# Side-chain chemistry along a β-strand of a bacterial thioesterase

An exposed β-strand poses a twofold chemical problem. Its backbone offers hydrogen bonds that almost any sequence could satisfy, but its side chains present a mixture of nonpolar, hydroxyl and charged groups that a partner must also accommodate. Here, variants of a 94-residue minibinder were compared against such a site on a bacterial thioesterase. All structures and binding outcomes were computed rather than measured, and experiments might show otherwise.

Target sequence: MAFVSSFRHHVRSYELDPYGHVNNAVHMQWLEHGRSRLLQDKGFDFTNVEDRWGVRFVTASVKIDYKASLLLDDDVEVTTTVARFGRTSVTLQQQIVRRDPDGSRTLAGAGQCVIVFTDPTMTQPVPIPDGFKELYA

Starting binder sequence: PSPMERAIAEAIAAMRARGYEFIGIEQGGPPVLTFRRPKRPEEISAEDSDSESSRYRYLEFLILFGYNNPNLTPEEKAEFFLAEFRDVLEAEDQ

The two are predicted to dock like this:
Amino acid sequence: MAFVSSFRHHVRSYELDPYGHVNNAVHMQWLEHGRSRLLQDKGFDFTNVEDRWGVRFVTASVKIDYKASLLLDDDVEVTTTVARFGRTSVTLQQQIVRRDPDGSRTLAGAGQCVIVFTDPTMTQPVPIPDGFKELYA
Amino acid sequence: PSPMERAIAEAIAAMRARGYEFIGIEQGGPPVLTFRRPKRPEEISAEDSDSESSRYRYLEFLILFGYNNPNLTPEEKAEFFLAEFRDVLEAEDQ
Repeated sequence: MAFVSSFRHHVRSYELDPYGHVNNAVHMQWLEHGRSRLLQDKGFDFTNVEDRWGVRFVTASVKIDYKASLLLDDDVEVTTTVARFGRTSVTLQQQIVRRDPDGSRTLAGAGQCVIVFTDPTMTQPVPIPDGFKELYA
Repeated sequence: PSPMERAIAEAIAAMRARGYEFIGIEQGGPPVLTFRRPKRPEEISAEDSDSESSRYRYLEFLILFGYNNPNLTPEEKAEFFLAEFRDVLEAEDQ
């Protein structure tokens, strides 16, 4: 069973466009936070990953589908899973789901992100460190 | 045109062959290329909003490696970009 990282969030007024909907840039920010939580769930952050393995992460690409709209005070859950490991990269699958008070769930966004491992100067890709994949096996 | 300009043009052509339109390049850090294509029927849900952005799939691609490496020639930077871009396309096709 693949590890699932998640976090919950209530939509705030400063996340809305002038028409009262969550803007696209906020979806991207939530997805980025979800990727950070994937590390945090295993006791890591950008600092100690570099200390442990001598690597950094960079986002190479983000594919996103915007779906149902989100409004003020909506209750959302953002999930992140590892879809695939490459030699130097990890592909992540992410979702933004609105949780309605009646228990139903509606997909508000779906994304796929390619993360590349780099040397500490971020000038070239490096292989995924030994032990990293096992965190999410 | 410079080697990087030719490489970007090649990337744009490859995305167009896949049905994507090129939206633009955002500067200010590593450059970000943004593309979008109409969603396929299987990518649309009844709950989707009627906004313009919900009708498209978006892809942002970041020009990462070689960008800040002073030891690479312009040709080598362009080659790193294309290799990185092809890897992203390969992942997208799966």

In the starting complex, the binder's third strand paired with target Ala60, Val62 and Ile64. The loop before it lay around target Lys67, and the loop after it reached toward target Met122. Each variant was made from the best design so far and compared with it.

## S49D + R57Y

Binder Ser49 hydrogen-bonded to the backbone of target Lys67, while binder Arg57 formed a salt bridge with target Asp65, close to the like charge of Lys63. Predicted binding was greatly reduced, and the starting design was retained. Asp49 gained hydrogen bonds to target Ser69 and Tyr57 bonded to Asp65, but binder Glu43 and Glu47 lost their contacts. A disturbed loop may explain the cost, although neither edit was isolated.

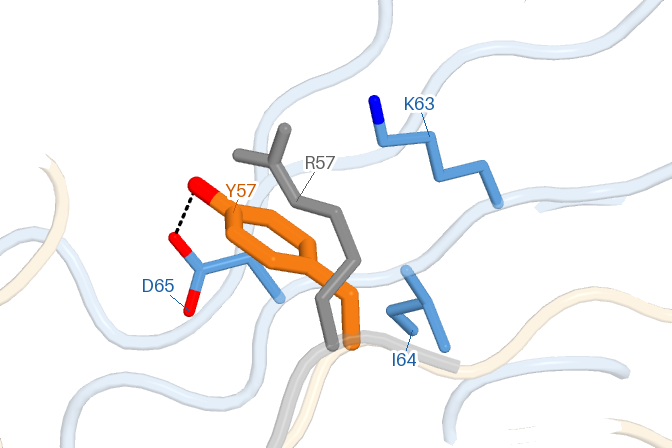
R57Y beside target Lys63, Ile64 and Asp65, with the old side chain gray, the new one orange and target residues blue. Only one of the repeated predictions is pictured each time, with dashes for its possible hydrogen bonds; the text counts only contacts that most of the models share.

## D48Y + S54L + E92L

Binder Asp48 and Glu92 formed salt bridges with target Lys67 and Lys63, respectively, and binder Ser54 grazed target Tyr66 and Lys67. This variant ranked far worse and was dropped. It could not be placed reliably on the target, so removal of the bridging acids is only a plausible cause.

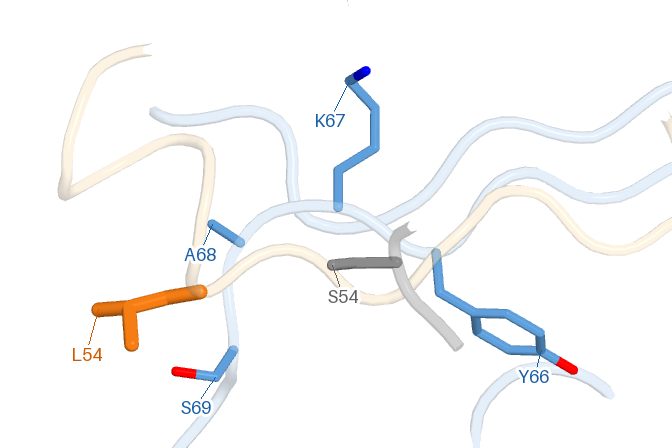
S54L, overlaid on the earlier design's pose, near target Tyr66, Lys67, Ala68 and Ser69.

## L59V + E92A

Binder Leu59 and Glu92 both lay against target Lys63, with the glutamate pairing with its charge. Shortening both gave a much poorer predicted binder, which was set aside. Val59 still touched the lysine, whereas Ala92 scarcely reached it. The missing salt bridge is a likely contributor, though valine may share the responsibility.

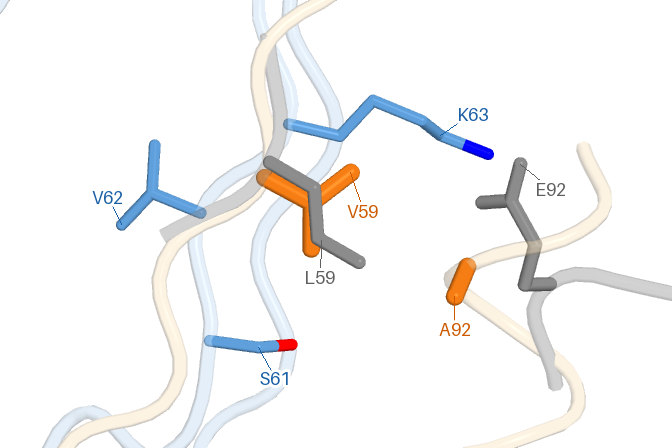
L59V + E92A with target Ser61, Val62 and Lys63.

## E43R + F65W

The backbone of binder Glu43 bonded to target Lys67, and binder Phe65 rested on target Val116, Thr118 and Met122 through Pro125. The pair ranked far worse, leaving the starting design in place. No dependable bound structure emerged. Arginine may have been repelled by the lysine, or tryptophan may have been too large for its site.

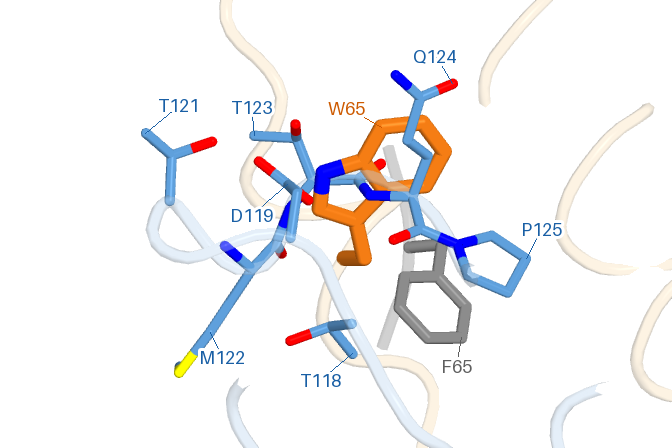
F65W, superimposed on the earlier design's pose, near target Thr118 and Met122 through Pro125.

## L62F

Binder Leu62 touched target Ala60 and paired with its backbone. With phenylalanine here, predicted binding was greatly improved, and the edit was carried forward. Phe62 preserved those contacts and also covered target Thr59, while farther away binder Glu47 gained a backbone bond to target Ala68. The broad, flat ring probably buried more of the strand surface than leucine could.

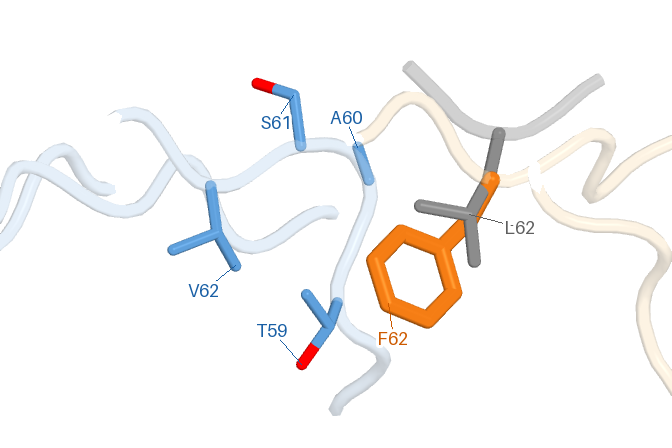
L62F against target Thr59, Ala60, Ser61 and Val62.

## R57I + E60F

Binder Arg57 bridged to target Asp65 but sat near the positive Lys63; binder Glu60 touched target Met28 and paired with the backbone of Val62. The variant ranked better and became the best design so far. Ile57 lay against Lys63 and Asp65, binder Lys39 took over the salt bridge, and Phe60 added contact with target Ile64. Less charge repulsion, or removal of an acid from nonpolar surroundings, could account for the gain.

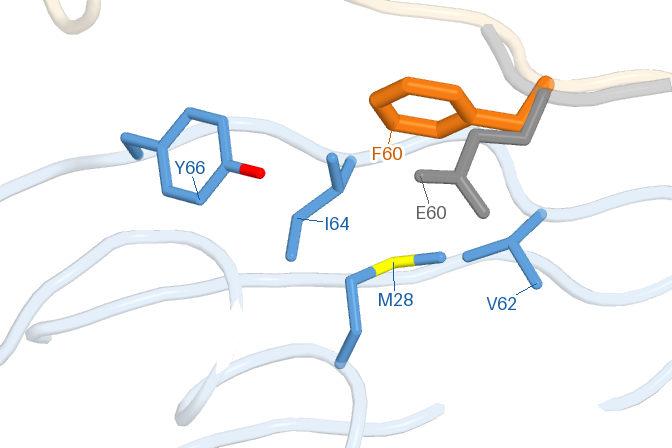
E60F among target Met28, Val62, Ile64 and Tyr66.

## E47W + S49N

Binder Glu47 and Ser49 paired through their backbones with target Ala68 and Lys67, respectively, and Glu47 also touched target Thr106. Predicted binding was sharply reduced, so neither edit was kept. Trp47 still met Thr106 and Asn49 bonded to the Lys67 backbone, but the original pairings disappeared, as did the bond from binder Ser45 to Lys67. The larger side chains may have distorted the loop.

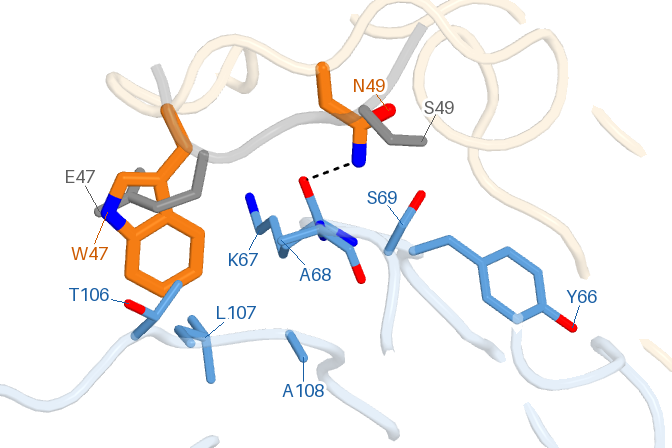
E47W + S49N near target Lys67, Ala68, Ser69 and Thr106.

## F61V + L64A + F65G

Binder Phe61 only brushed target Ala60 and Ser61. Binder Leu64 contacted target Val58 through Ala60 and Met122, and binder Phe65 covered target Val116, Thr118 and Met122 through Pro125. Trimming all three produced a better predicted binder, and all were carried forward.

Val61 remained peripheral, Ala64 retained Val58, and Gly65 made little contact. Phe80, in the binder's second helix, now reached target Thr118, and binder Ser54 bonded to the backbone of target Tyr66 and Lys67. Less bulk may have let the binder settle more favorably, but no single edit can be credited.

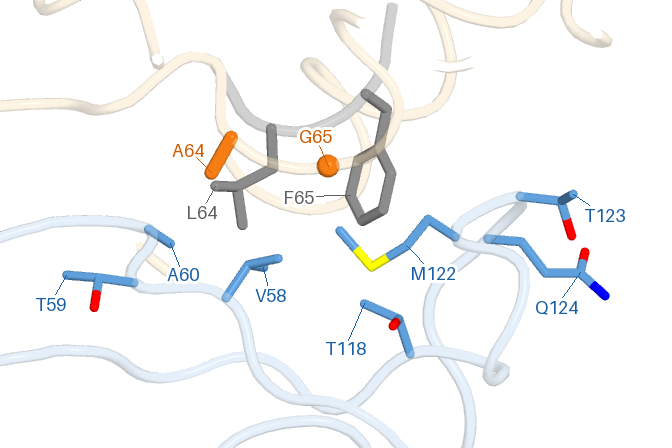
L64A + F65G with target Val58, Ala60, Thr118 and Met122.

## L59R

Binder Leu59 leaned on target Lys63. Arginine left predicted binding essentially unchanged and was not adopted. It hydrogen-bonded to target Ser61 and Gln112 but brought a positive charge close to Lys63, effects that may have cancelled.

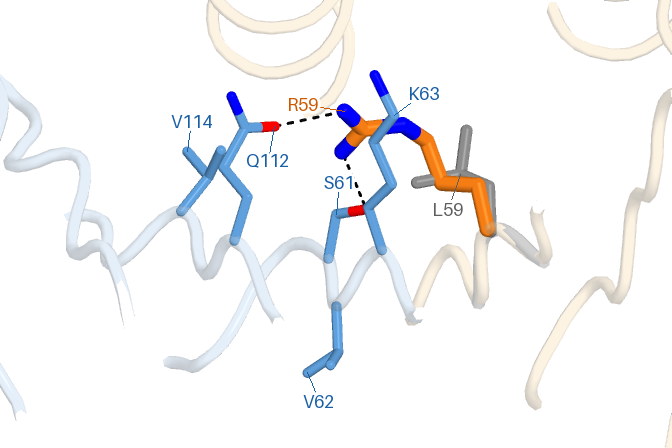
L59R beside target Ser61, Lys63 and Gln112.

## S54D + F60T + F80Q

Binder Ser54 bonded to the backbone of target Tyr66 and Lys67. Binder Phe60 contacted target Met28 and Ile64, and binder Phe80 covered target Thr118 and Met122 through Pro125. The combination ranked worse and was discarded. Asp54 lost the serine's bonds, Thr60 lost Ile64, and Gln80 covered less surface while bonding to the backbone of target Gln124. Other loop bonds to Lys67 and Ala68 also vanished, suggesting, without isolating, a cost from S54D.

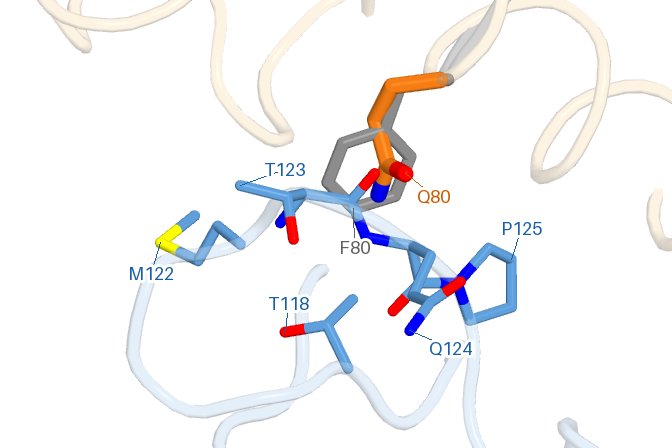
F80Q beside target Thr118 and Met122 through Pro125.

## F60S

The ring of binder Phe60 rested on target Met28 and Ile64. A serine in its place ranked about the same, and phenylalanine stayed. Ser60 kept only the backbone pairing with target Val62. The ring's packing therefore seemed dispensable, and the earlier gain from R57I + E60F may have owed little to it.

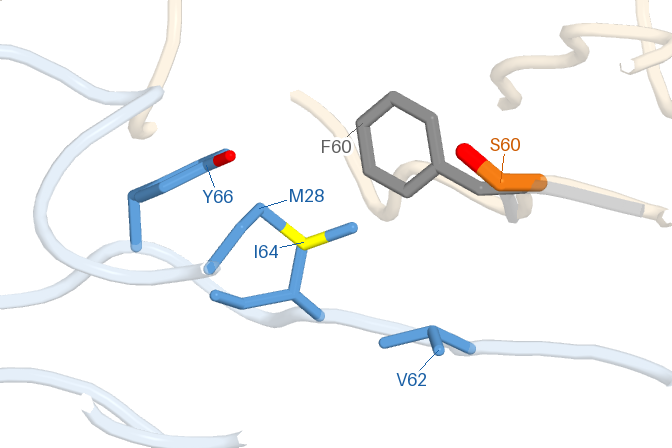
F60S with target Met28, Val62, Ile64 and Tyr66.

## I57Q + V88I

Binder Ile57 touched target Lys63 and Asp65, while binder Val88 touched target Ala60 and Ser61. Predicted binding was effectively unchanged, and the edits were not retained. Both replacements met the same partners as before, suggesting that position 57 could accept an uncharged polar side chain as well as a nonpolar one.

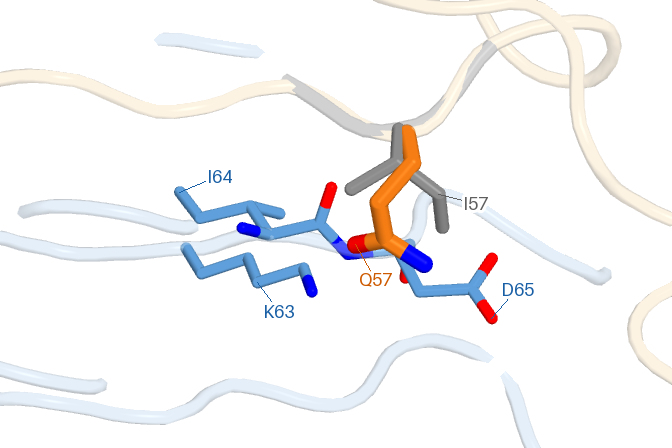
I57Q next to target Lys63, Ile64 and Asp65.

## E47Q + L59I

Binder Glu47 paired with the backbone of target Ala68 and contacted Thr106 and Leu107; binder Leu59 met target Lys63. This variant ranked level with the best design so far and did not replace it. Gln47 retained only Thr106, and Ile59 stayed on Lys63. New packing by binder Asp48 and Ser49 may have offset the loop's lost bonds.

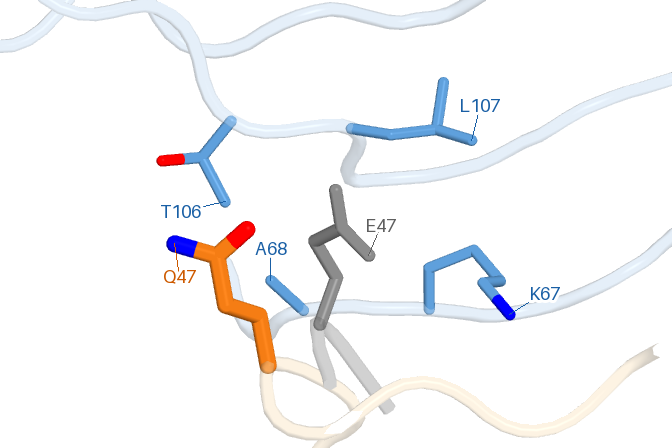
E47Q near target Lys67, Ala68, Thr106 and Leu107.

## E21K + F80Q

Binder Glu21 had no persistent contact with the target, whereas binder Phe80 spanned target Thr118 and Met122 through Pro125. The result was a comparable predicted binder, which was not taken forward. Lys21 likewise found no lasting partner, and Gln80 touched target Thr123 and Gln124, bonding to the latter's backbone. This tolerance suggests that F80Q was not the main liability in S54D + F60T + F80Q.

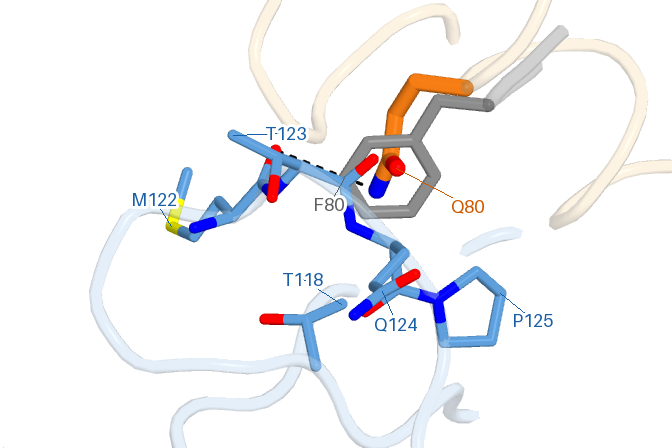
F80Q with target Thr118, Met122, Thr123, Gln124 and Pro125.

## K39L + A91L

Binder Lys39 formed a salt bridge with target Asp65 and bonded to the backbone of Tyr66, near the like charge of Lys67. Binder Ala91 hardly reached the target. Predicted binding was reduced, and both edits were dropped. Leu91 gained contact with target Thr91, Gln112 and Val114, but Leu39 only grazed Asp65 and neighboring loop bonds were lost. The polar losses plausibly outweighed the added packing, though Leu91 may also have crowded its site.

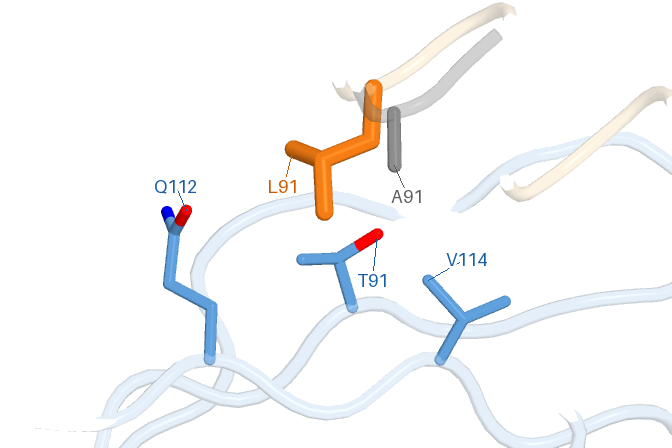
A91L facing target Thr91, Gln112 and Val114.

## Y58H

Binder Tyr58 paired with the backbone of target Ile64 and lay against Tyr66. Histidine made no appreciable difference to the ranking, so tyrosine remained. His58 preserved both interactions, implying that a smaller ring sufficed.

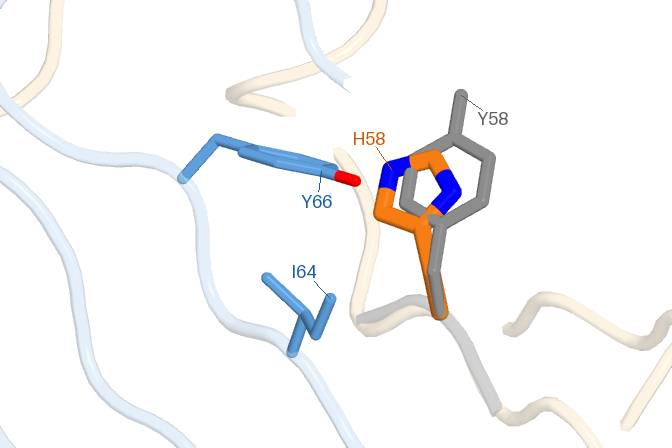
Y58H alongside target Ile64 and Tyr66.

## Y56F + D87A

Binder Tyr56 skimmed target Ile64, while binder Asp87 hydrogen-bonded to target Thr88 and touched Ser89. Predicted binding stayed about the same, and neither edit was kept. Phe56 remained marginal and Ala87 gave up the hydrogen bond, which perhaps offered little advantage over bonding to water.

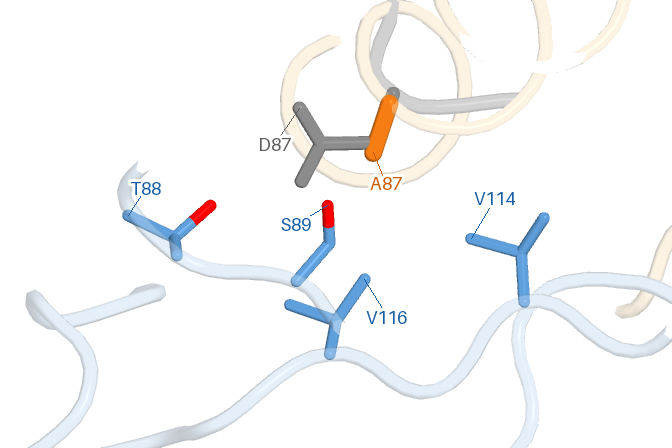
D87A near target Thr88, Ser89, Val114 and Val116.

## L59I + F62M + F80L

Binder Leu59 touched target Lys63, binder Phe62 stretched across target Thr59 through Val62, and binder Phe80 covered target Thr118 and Met122 through Pro125. The variant ranked neither clearly better nor worse and was not adopted. Ile59 added target Ser61, Met62 reproduced the ring's contacts, and Leu80 retained Thr123 through Pro125. Reach may thus have mattered more than aromaticity at position 62.

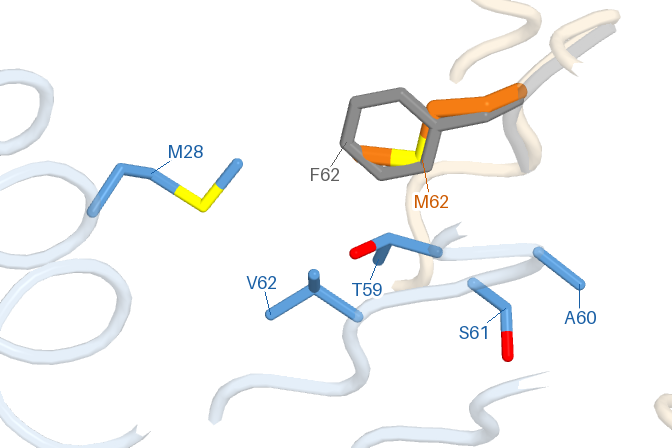
F62M with target Met28 and Thr59 through Val62.

## E90Q

Binder Glu90 made only glancing contact with target Arg84. Neutralizing it left predicted binding practically unchanged, and glutamate was retained. Gln90 had no stable partner on the target, consistent with a position at the margin of the interface.

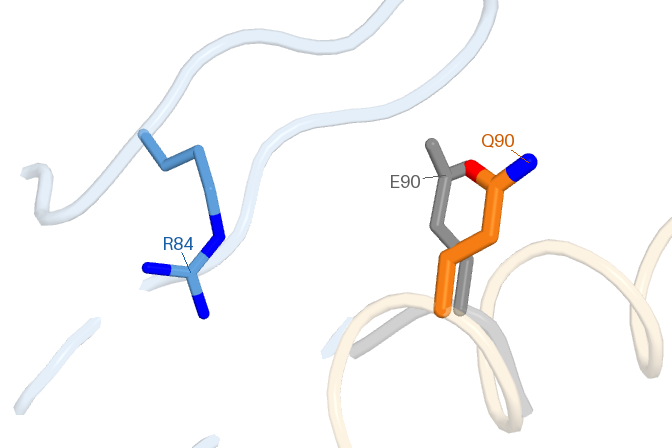
E90Q near target Arg84.

## The final design

The best design overall carried R57I + E60F + F61V + L62F + L64A + F65G. It ranked far better than the start, and its interface was predicted with confidence.

Final binder sequence: PSPMERAIAEAIAAMRARGYEFIGIEQGGPPVLTFRRPKRPEEISAEDSDSESSRYIYLFVFIAGGYNNPNLTPEEKAEFFLAEFRDVLEAEDQ

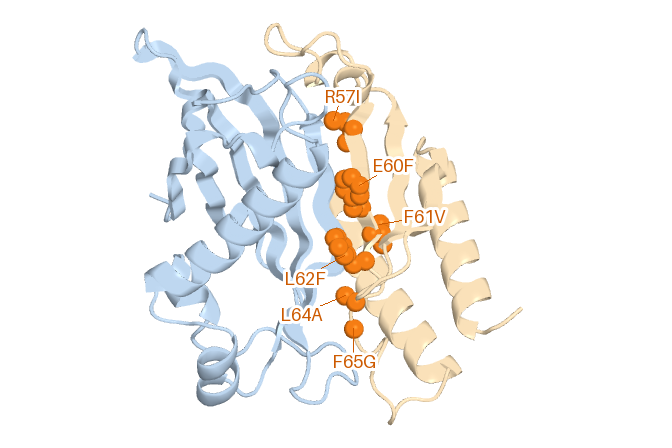
The final complex, with the target pale blue, the binder pale orange and side chains that differ from the start as orange spheres.

## What the target wants from a binder

The predictions favored a binder strand whose positions 58, 60 and 62 paired with the backbone of target Ile64, Val62 and Ala60. The clearest side-chain preference was at binder position 62, for a nonpolar group reaching across target Thr59 and Ala60: phenylalanine far outranked leucine, and methionine was tolerated in combination. The rest of the strand was more permissive, accepting isoleucine or glutamine at 57, tyrosine or histidine at 58, leucine, isoleucine or arginine at 59, and phenylalanine or serine at 60.

Smaller residues at binder positions 61, 64 and 65 were favored as a group. With these in place, binder position 80 met the target loop around Thr123, where phenylalanine, leucine and glutamine all appeared acceptable.

On the charged side of the site, the favored designs kept binder Lys39 against target Asp65, binder Asp48 against target Lys67 and binder Glu92 against target Lys63, with serines at binder positions 49 and 54. The predictions argued against removing those charges, enlarging those serines, or placing tryptophan at 47 or 65, although each of these cautions rests on variants with several edits.